Target, an anti-sigma factor antagonist from Nocardiopsaceae: MCQLEVGISDRDGYTVMRLRGELDLASVDRFEQTAGTTEIVYGPRMLVDLTELSFIDSVGLGALARLHRRLVRGGGALTVVVPPGKIDRIFHYSGLKQAMDIRQPPE

Starting minibinder, 87 residues: MEVERVAGYEVLFIEESKSPNARRFFVLAKEEDGRRVRRLFTLYKDGKLYAFSVVVDPDGDDFPDEEVYVEDEENLLEALAKVLKKL

Folding the sequences together gives this model.
Amino acid sequence: MCQLEVGISDRDGYTVMRLRGELDLASVDRFEQTAGTTEIVYGPRMLVDLTELSFIDSVGLGALARLHRRLVRGGGALTVVVPPGKIDRIFHYSGLKQAMDIRQPPE
Amino acid sequence: MEVERVAGYEVLFIEESKSPNARRFFVLAKEEDGRRVRRLFTLYKDGKLYAFSVVVDPDGDDFPDEEVYVEDEENLLEALAKVLKKL
Repeated sequence: MCQLEVGISDRDGYTVMRLRGELDLASVDRFEQTAGTTEIVYGPRMLVDLTELSFIDSVGLGALARLHRRLVRGGGALTVVVPPGKIDRIFHYSGLKQAMDIRQPPE
Repeated sequence: MEVERVAGYEVLFIEESKSPNARRFFVLAKEEDGRRVRRLFTLYKDGKLYAFSVVVDPDGDDFPDEEVYVEDEENLLEALAKVLKKL
């Protein structure tokens, strides 16, 4: 069945959450629980890597926006890395690029 | 494709969802008095409509969300109009 897999890795000064699968109603609770635990354990500076994500909808986008607000309020920051193609189009039309730190993956 | 409007919002994007729980994904847009608003909707198979918004405003950005029921897909435009009037 559809699953969200979350990989955590530490960088100097921030934590990377790499997502694979789908971020939607079925998986959003797992994402938010993992992000919350990650913030408590590693601090409020995070990068969410969506390069292996195959789908996101308004529920998933909402979760990213909520995480952004939480991290900023805690003195940190959120960066979201968005792959080219369908996911990027969704972020483009959502207007989030004007309100959040949304980047393309390095080459 | 022709521009479609719902309650004063321009329809920017409609996509059928691959998710087993969702049917359609919509993005609507409006600009008014320096505010740029995007409304994102996911219609689920059980009739729920989840609305997430991005409001870019000089006084501060906001990301409100809301869950609403749509009884029938044929009433989708009417349901969207009701939700948008509340927002």

The site was largely helical, centred on target residues Phe55 to Arg69 and Lys86 to Ala99, and the binder met it with a β-sheet and adjoining loops. All structures and outcomes described here were computed, and none was verified by measurement.

The first design put glycine in place of binder Phe13, which had rested on target Tyr93, and tyrosine in place of Arg36, which had hydrogen-bonded to target Gln98. Modeling suggested that the binder lost much of its affinity. No reliable pose emerged, so neither change could be singled out, although glycine generally destabilizes strands.

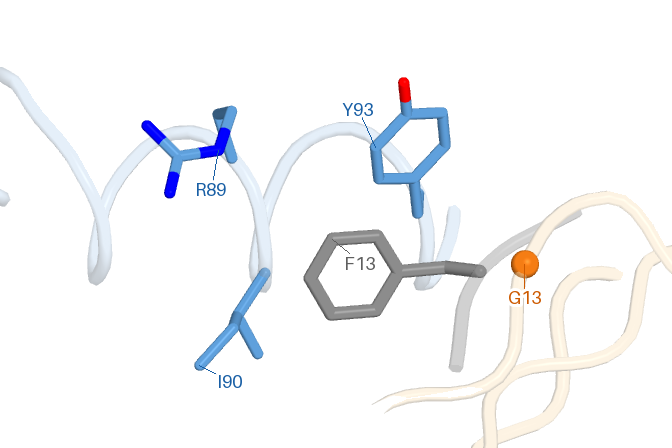
Glycine in place of Phe13, overlaid on the earlier pose near target Arg89, Ile90 and Tyr93 (old side chain gray, new orange, target blue). Throughout, dashed lines are the polar contacts of just the one model drawn; only those that persist from model to model count as bonds in the text.

The second design had leucine in place of binder Arg38, a third-strand residue that had hydrogen-bonded to the target's Tyr93 backbone and touched its Ser94. This was probably a far worse binder than the start. Its placement was uncertain, but leucine's side chain cannot make that hydrogen bond, a plausible cause.

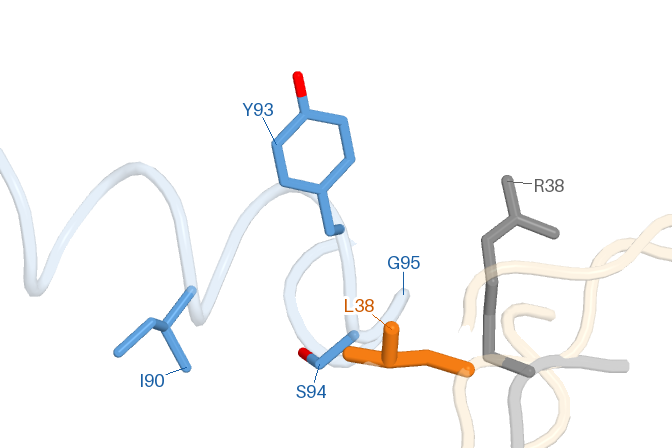
Leucine in place of Arg38, overlaid on the earlier pose near target Tyr93 and Ser94.

Next came tyrosine in place of the same Arg38. The binder's predicted hold loosened greatly relative to the start, and no dependable pose was found. Tyrosine can donate a hydrogen bond, but its rigid ring may not reach the backbone as arginine did.

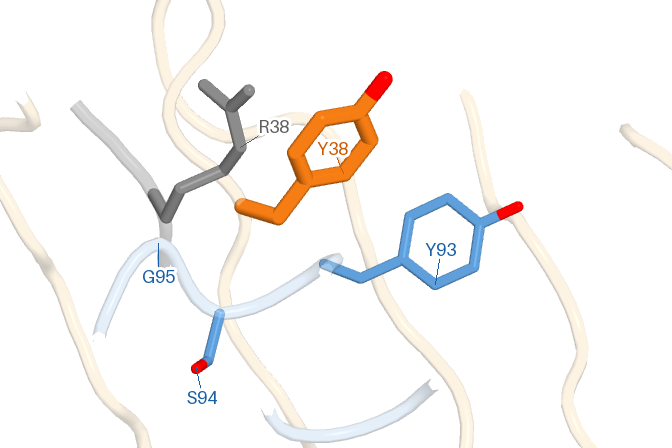
Tyrosine in place of Arg38, near target Tyr93, Ser94 and Gly95.

The fourth design put asparagine in place of binder Thr42, which had touched target Asp57 and hydrogen-bonded to target Ser58, and tyrosine in place of Phe52, which had covered target Ser58, Leu61, Gly62, Ala65 and Leu96. Together these changes were predicted to disfavor binding. The pose was unresolved; disturbed hydrogen bonds or a buried hydroxyl could have been responsible.

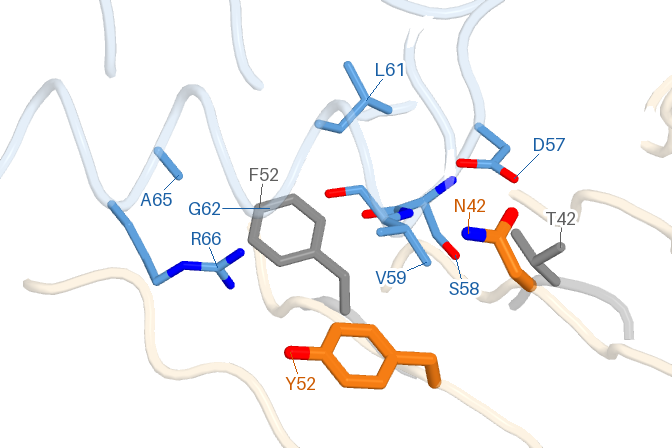
Asparagine in place of Thr42 and tyrosine in place of Phe52, overlaid on the earlier pose near target Ser58, Leu61 and Gly62.

When lysine alone was introduced in place of Thr42, the partner of target Ser58, predicted binding declined steeply. The binder could not be placed reliably. With the asparagine result, this suggested a need for threonine's short, strand-favoring side chain and its hydroxyl.

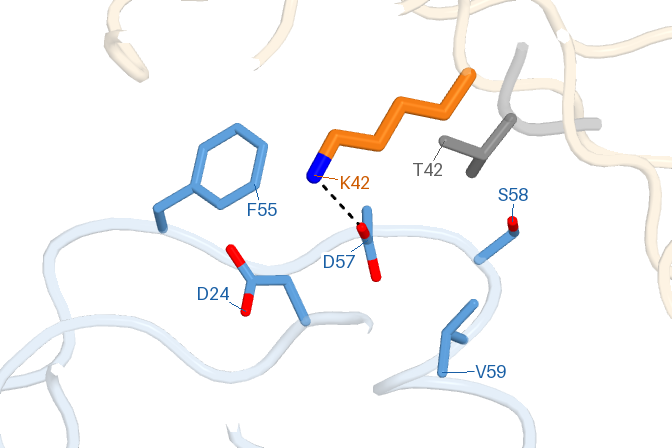
Lysine in place of Thr42, near target Asp57, Ser58 and Val59.

The sixth design combined leucine in place of Arg38, the partner of target Tyr93, with isoleucine in place of Phe63, a loop residue lying against target Ala65, Arg69, Leu96 and Ala99. Modeling suggested a large loss of affinity and gave no trustworthy pose. Leu38 alone had already been very costly, so this said little about Ile63.

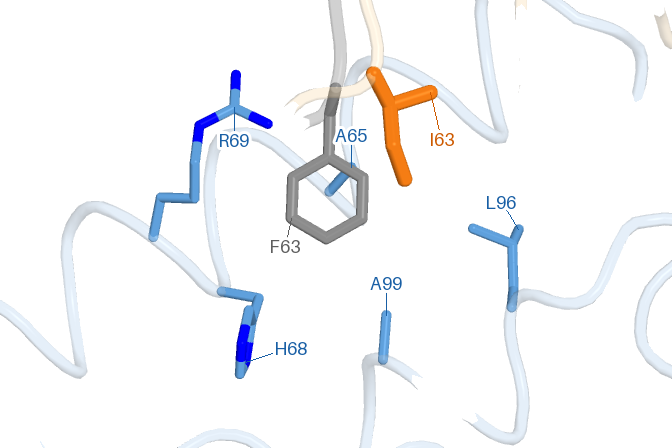
Isoleucine in place of Phe63, near target Ala65, Arg69, Leu96 and Ala99.

The seventh had lysine in place of Phe13 and glutamate in place of Ser17, which had touched target Tyr93 and Phe55 respectively. It was probably a much worse binder, and the start remained the best design so far. Charges beside these aromatic residues may have been unwelcome, but the pose was too uncertain to tell.

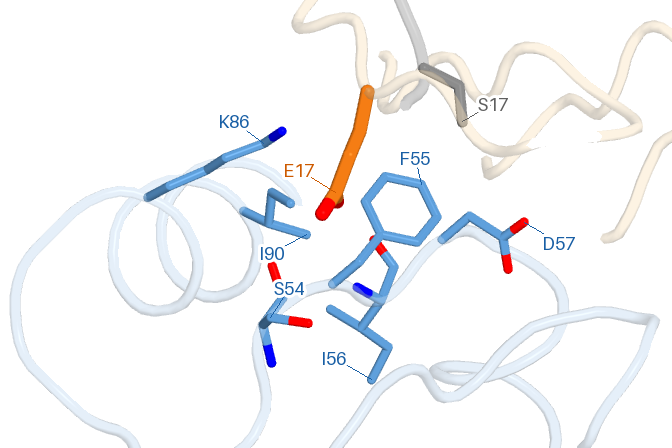
Glutamate in place of Ser17, overlaid on the earlier pose near target Phe55, Asp57 and Lys86.

The eighth put leucine in place of Phe25, which had met target Asp57, Ser58 and Ile90 from the second strand, and phenylalanine in place of binder Asp61, which had grazed target Ala99. With these changes, the predicted hold tightened, and both were carried forward. Binder Leu25 lay against target Phe55, Asp57 and Ile90, Phe61 settled on target Ala99, and binder Arg23 gained salt bridges to target Glu22 and Asp24. Better nonpolar fit may have helped offset lost bridges to target Lys86 and Arg66, though neither change was tested alone.

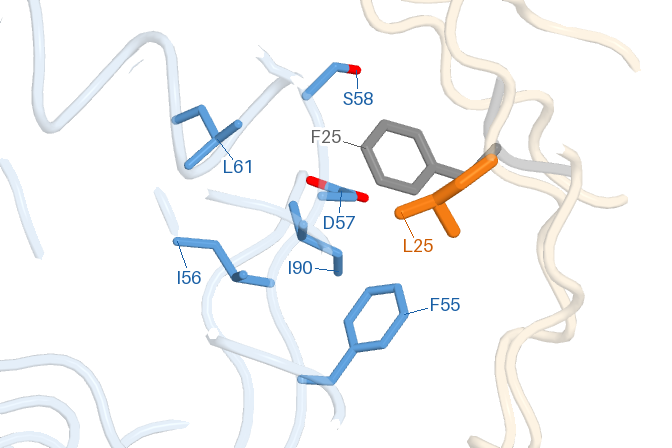
Leucine in place of Phe25, near target Phe55, Asp57 and Ile90.

The ninth had valine in place of binder Asp62, which had formed a salt bridge with target Arg69. This fifth-strand change was predicted to disfavor binding relative to the new best design. Valine made no lasting target contact, and binder Arg23 also lost its bridges, although Glu15 regained one to target Lys86. The charge pair with target Arg69 had probably been useful.

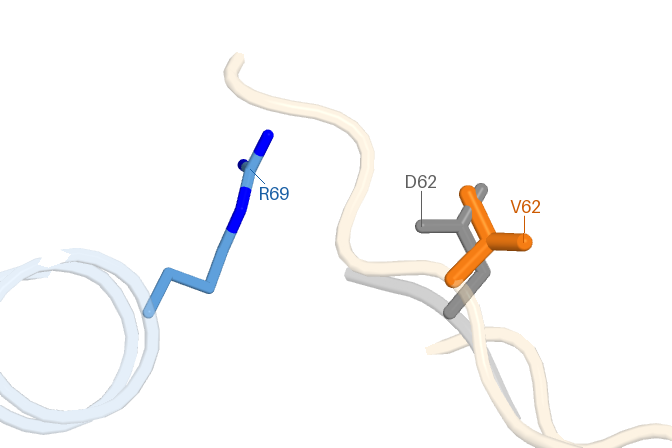
Valine in place of Asp62, near target Arg69.

The tenth put arginine in place of Pro20, a loop residue that had brushed target Glu22, and glutamate in place of binder Asp65, then paired with target Arg69. When these entered the best design so far, predicted binding improved, and both were kept. Arg20 made a backbone hydrogen bond to target Glu22, while Glu65 touched target Gly62 and bridged to target Arg66. Either the backbone freed from proline or the longer acidic side chain may have helped.

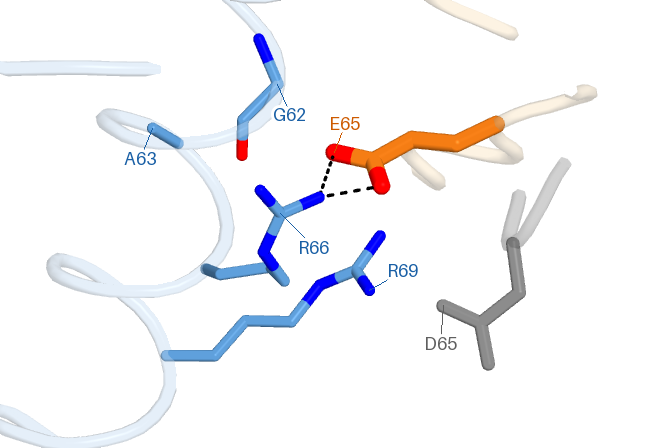
Glutamate in place of Asp65, near target Gly62, Arg66 and Arg69.

The eleventh had lysine in place of Arg36 and arginine in place of Phe41, third-strand residues that had only skimmed target Gln98 and Ser58 respectively. Modeling suggested that affinity fell sharply, and no credible pose remained. Such faint contacts did not explain the loss; Phe41 may have supported the binder's own fold.

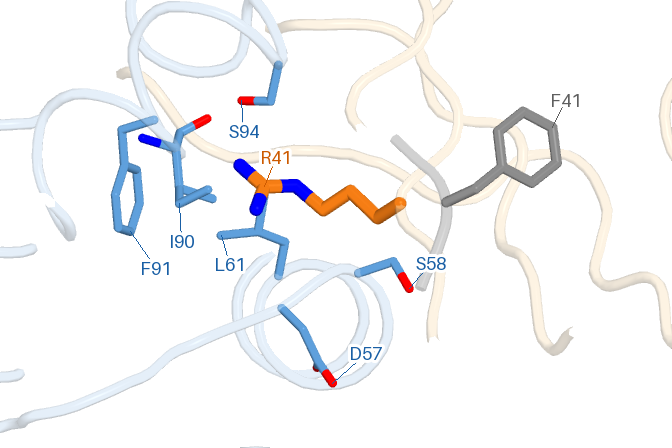
Arginine in place of Phe41, overlaid on the earlier pose near target Ser58, Leu61 and Ile90.

The twelfth put isoleucine in place of both Arg38, still bonded to the target's Tyr93 backbone, and Phe63, still against target Ala65, Arg69, Leu96 and Ala99. It was probably a worse binder than the best design so far. Ile38 kept contact with target Ser94 but lost the hydrogen bond. Ile63 gained a backbone hydrogen bond to target Arg69 but no longer reached target Leu96 or Ala99. Either side chain may have been too short.

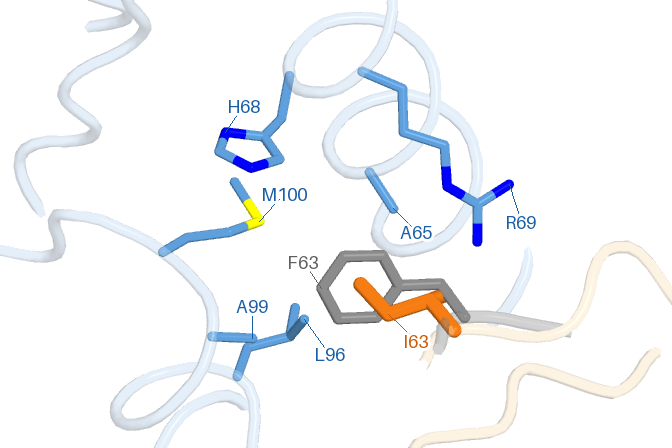
Isoleucine in place of Phe63, near target Ala65, His68, Arg69 and Leu96.

The thirteenth had tryptophan in place of Glu15, which had lightly touched target Arg89, and glutamine in place of Val54, which had sat against target Gly95 and Leu96. With this pair, the modeled hold loosened greatly. Trp15 spread over target Phe55, Lys86, Ile87 and Ile90, Gln54 hydrogen-bonded to the target's Ser94 backbone, and the binder shifted. The new contacts apparently did not repay that displacement or the loss of valine's nonpolar fit.

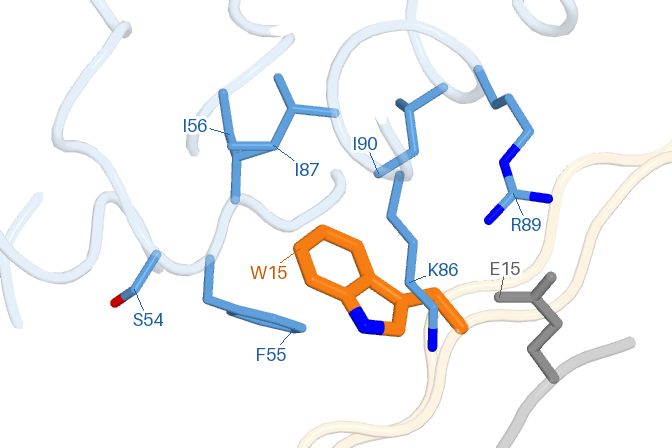
Tryptophan in place of Glu15, near target Phe55, Lys86, Ile87 and Ile90.

The fourteenth put arginine in place of Leu40, which had contacted target Ser58 and Leu61, and leucine in place of Ala51, which had scarcely reached target Ser58. These changes within the sheet were predicted to disfavor binding strongly. Arg40 touched target Ser58 and Ile90 but not Leu61, and binder Leu51 found no steady partner. Burying a charge among nonpolar residues was a plausible cost, though Leu51 may have contributed.

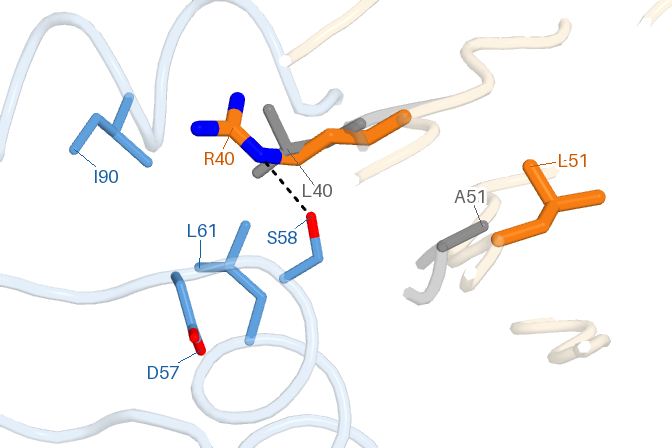
Arginine in place of Leu40 and leucine in place of Ala51, near target Ser58, Leu61 and Ile90.

The fifteenth had leucine in place of Phe52, the fourth-strand residue spanning target Ser58, Leu61, Gly62, Ala65 and Leu96. When it was introduced into the best design so far, predicted binding improved, and the change was kept. Leu52 touched only target Ser58, Leu61 and Gly62, but binder Tyr44, Lys48 and Tyr50 gained contacts with target Asp57, Leu25 and Ser58 respectively, while some other contacts with target Leu25 were lost. A smaller nonpolar side chain may have let the sheet seat better against the helix.

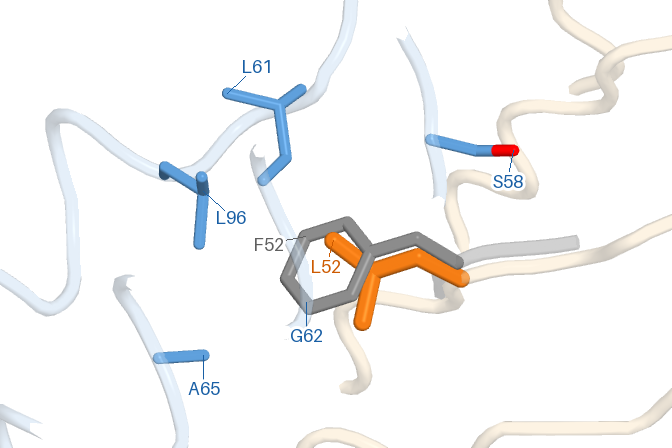
Leucine in place of Phe52, near target Ser58, Leu61, Gly62, Ala65 and Leu96.

The sixteenth put tyrosine in place of both Phe13, which had rested on target Ile90 and Tyr93, and Arg38, which had engaged target Tyr93 and Ser94. Modeling suggested that the binder lost affinity. Tyr13 added contact with target Arg89, while binder Glu15 lost its salt bridge to that residue. Tyr38 touched target Ser94 and Gly95 and hydrogen-bonded to target Gln98. Losing the bond to the target's Tyr93 backbone was again a likely, though not isolated, cause.

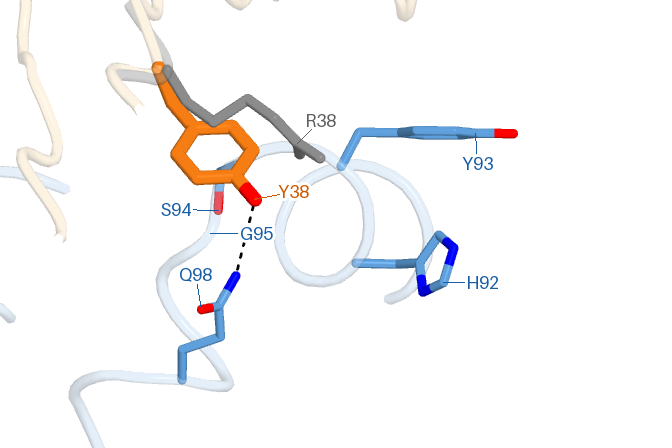
Tyrosine in place of Arg38, near target Tyr93, Ser94, Gly95 and Gln98.

The best design overall was the fifteenth, which carried Arg20, Leu25, Leu52, Phe61 and Glu65. It was predicted to bind far better than the start, with a confidently modeled interface.

Its sequence: MEVERVAGYEVLFIEESKSRNARRLFVLAKEEDGRRVRRLFTLYKDGKLYALSVVVDPDGFDFPEEEVYVEDEENLLEALAKVLKKL

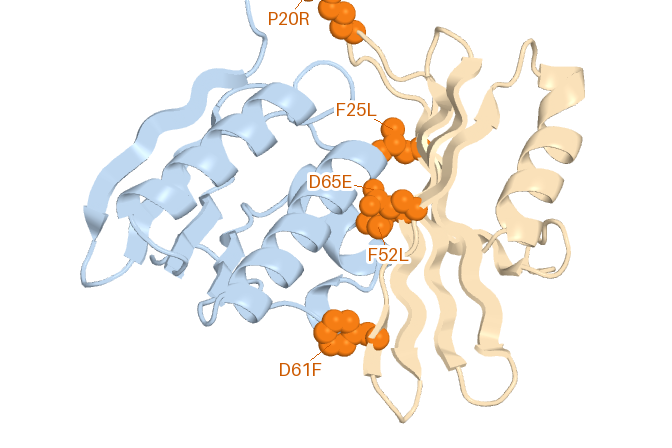
The whole final complex, with the target pale blue, the binder pale orange and the side chains that differ from the start as orange spheres.

The predictions favored a binder with two polar anchors: Thr42, hydrogen-bonded to target Ser58, and Arg38, reaching the target's Tyr93 backbone. Around them they favored moderate-sized nonpolar side chains, most clearly leucine at binder position 52 and, on the evidence of paired changes, leucine at 25 and 40 and valine at 54. The best design also had Phe13 against target Tyr93, and Phe61 and Phe63 near target Ala99. Acidic residues at binder positions 62 and 65 appeared to suit target Arg69 and Arg66.

The predictions argued against replacing either anchor or removing the charge of binder Asp62. Less certainly, because the changes came in pairs, they disfavored charged or polar replacements at binder positions 13, 40, 41 and 54. They did not reward extra contact for its own sake: the design with tryptophan at 15 fared much worse, while trimming position 52 to leucine improved predicted binding.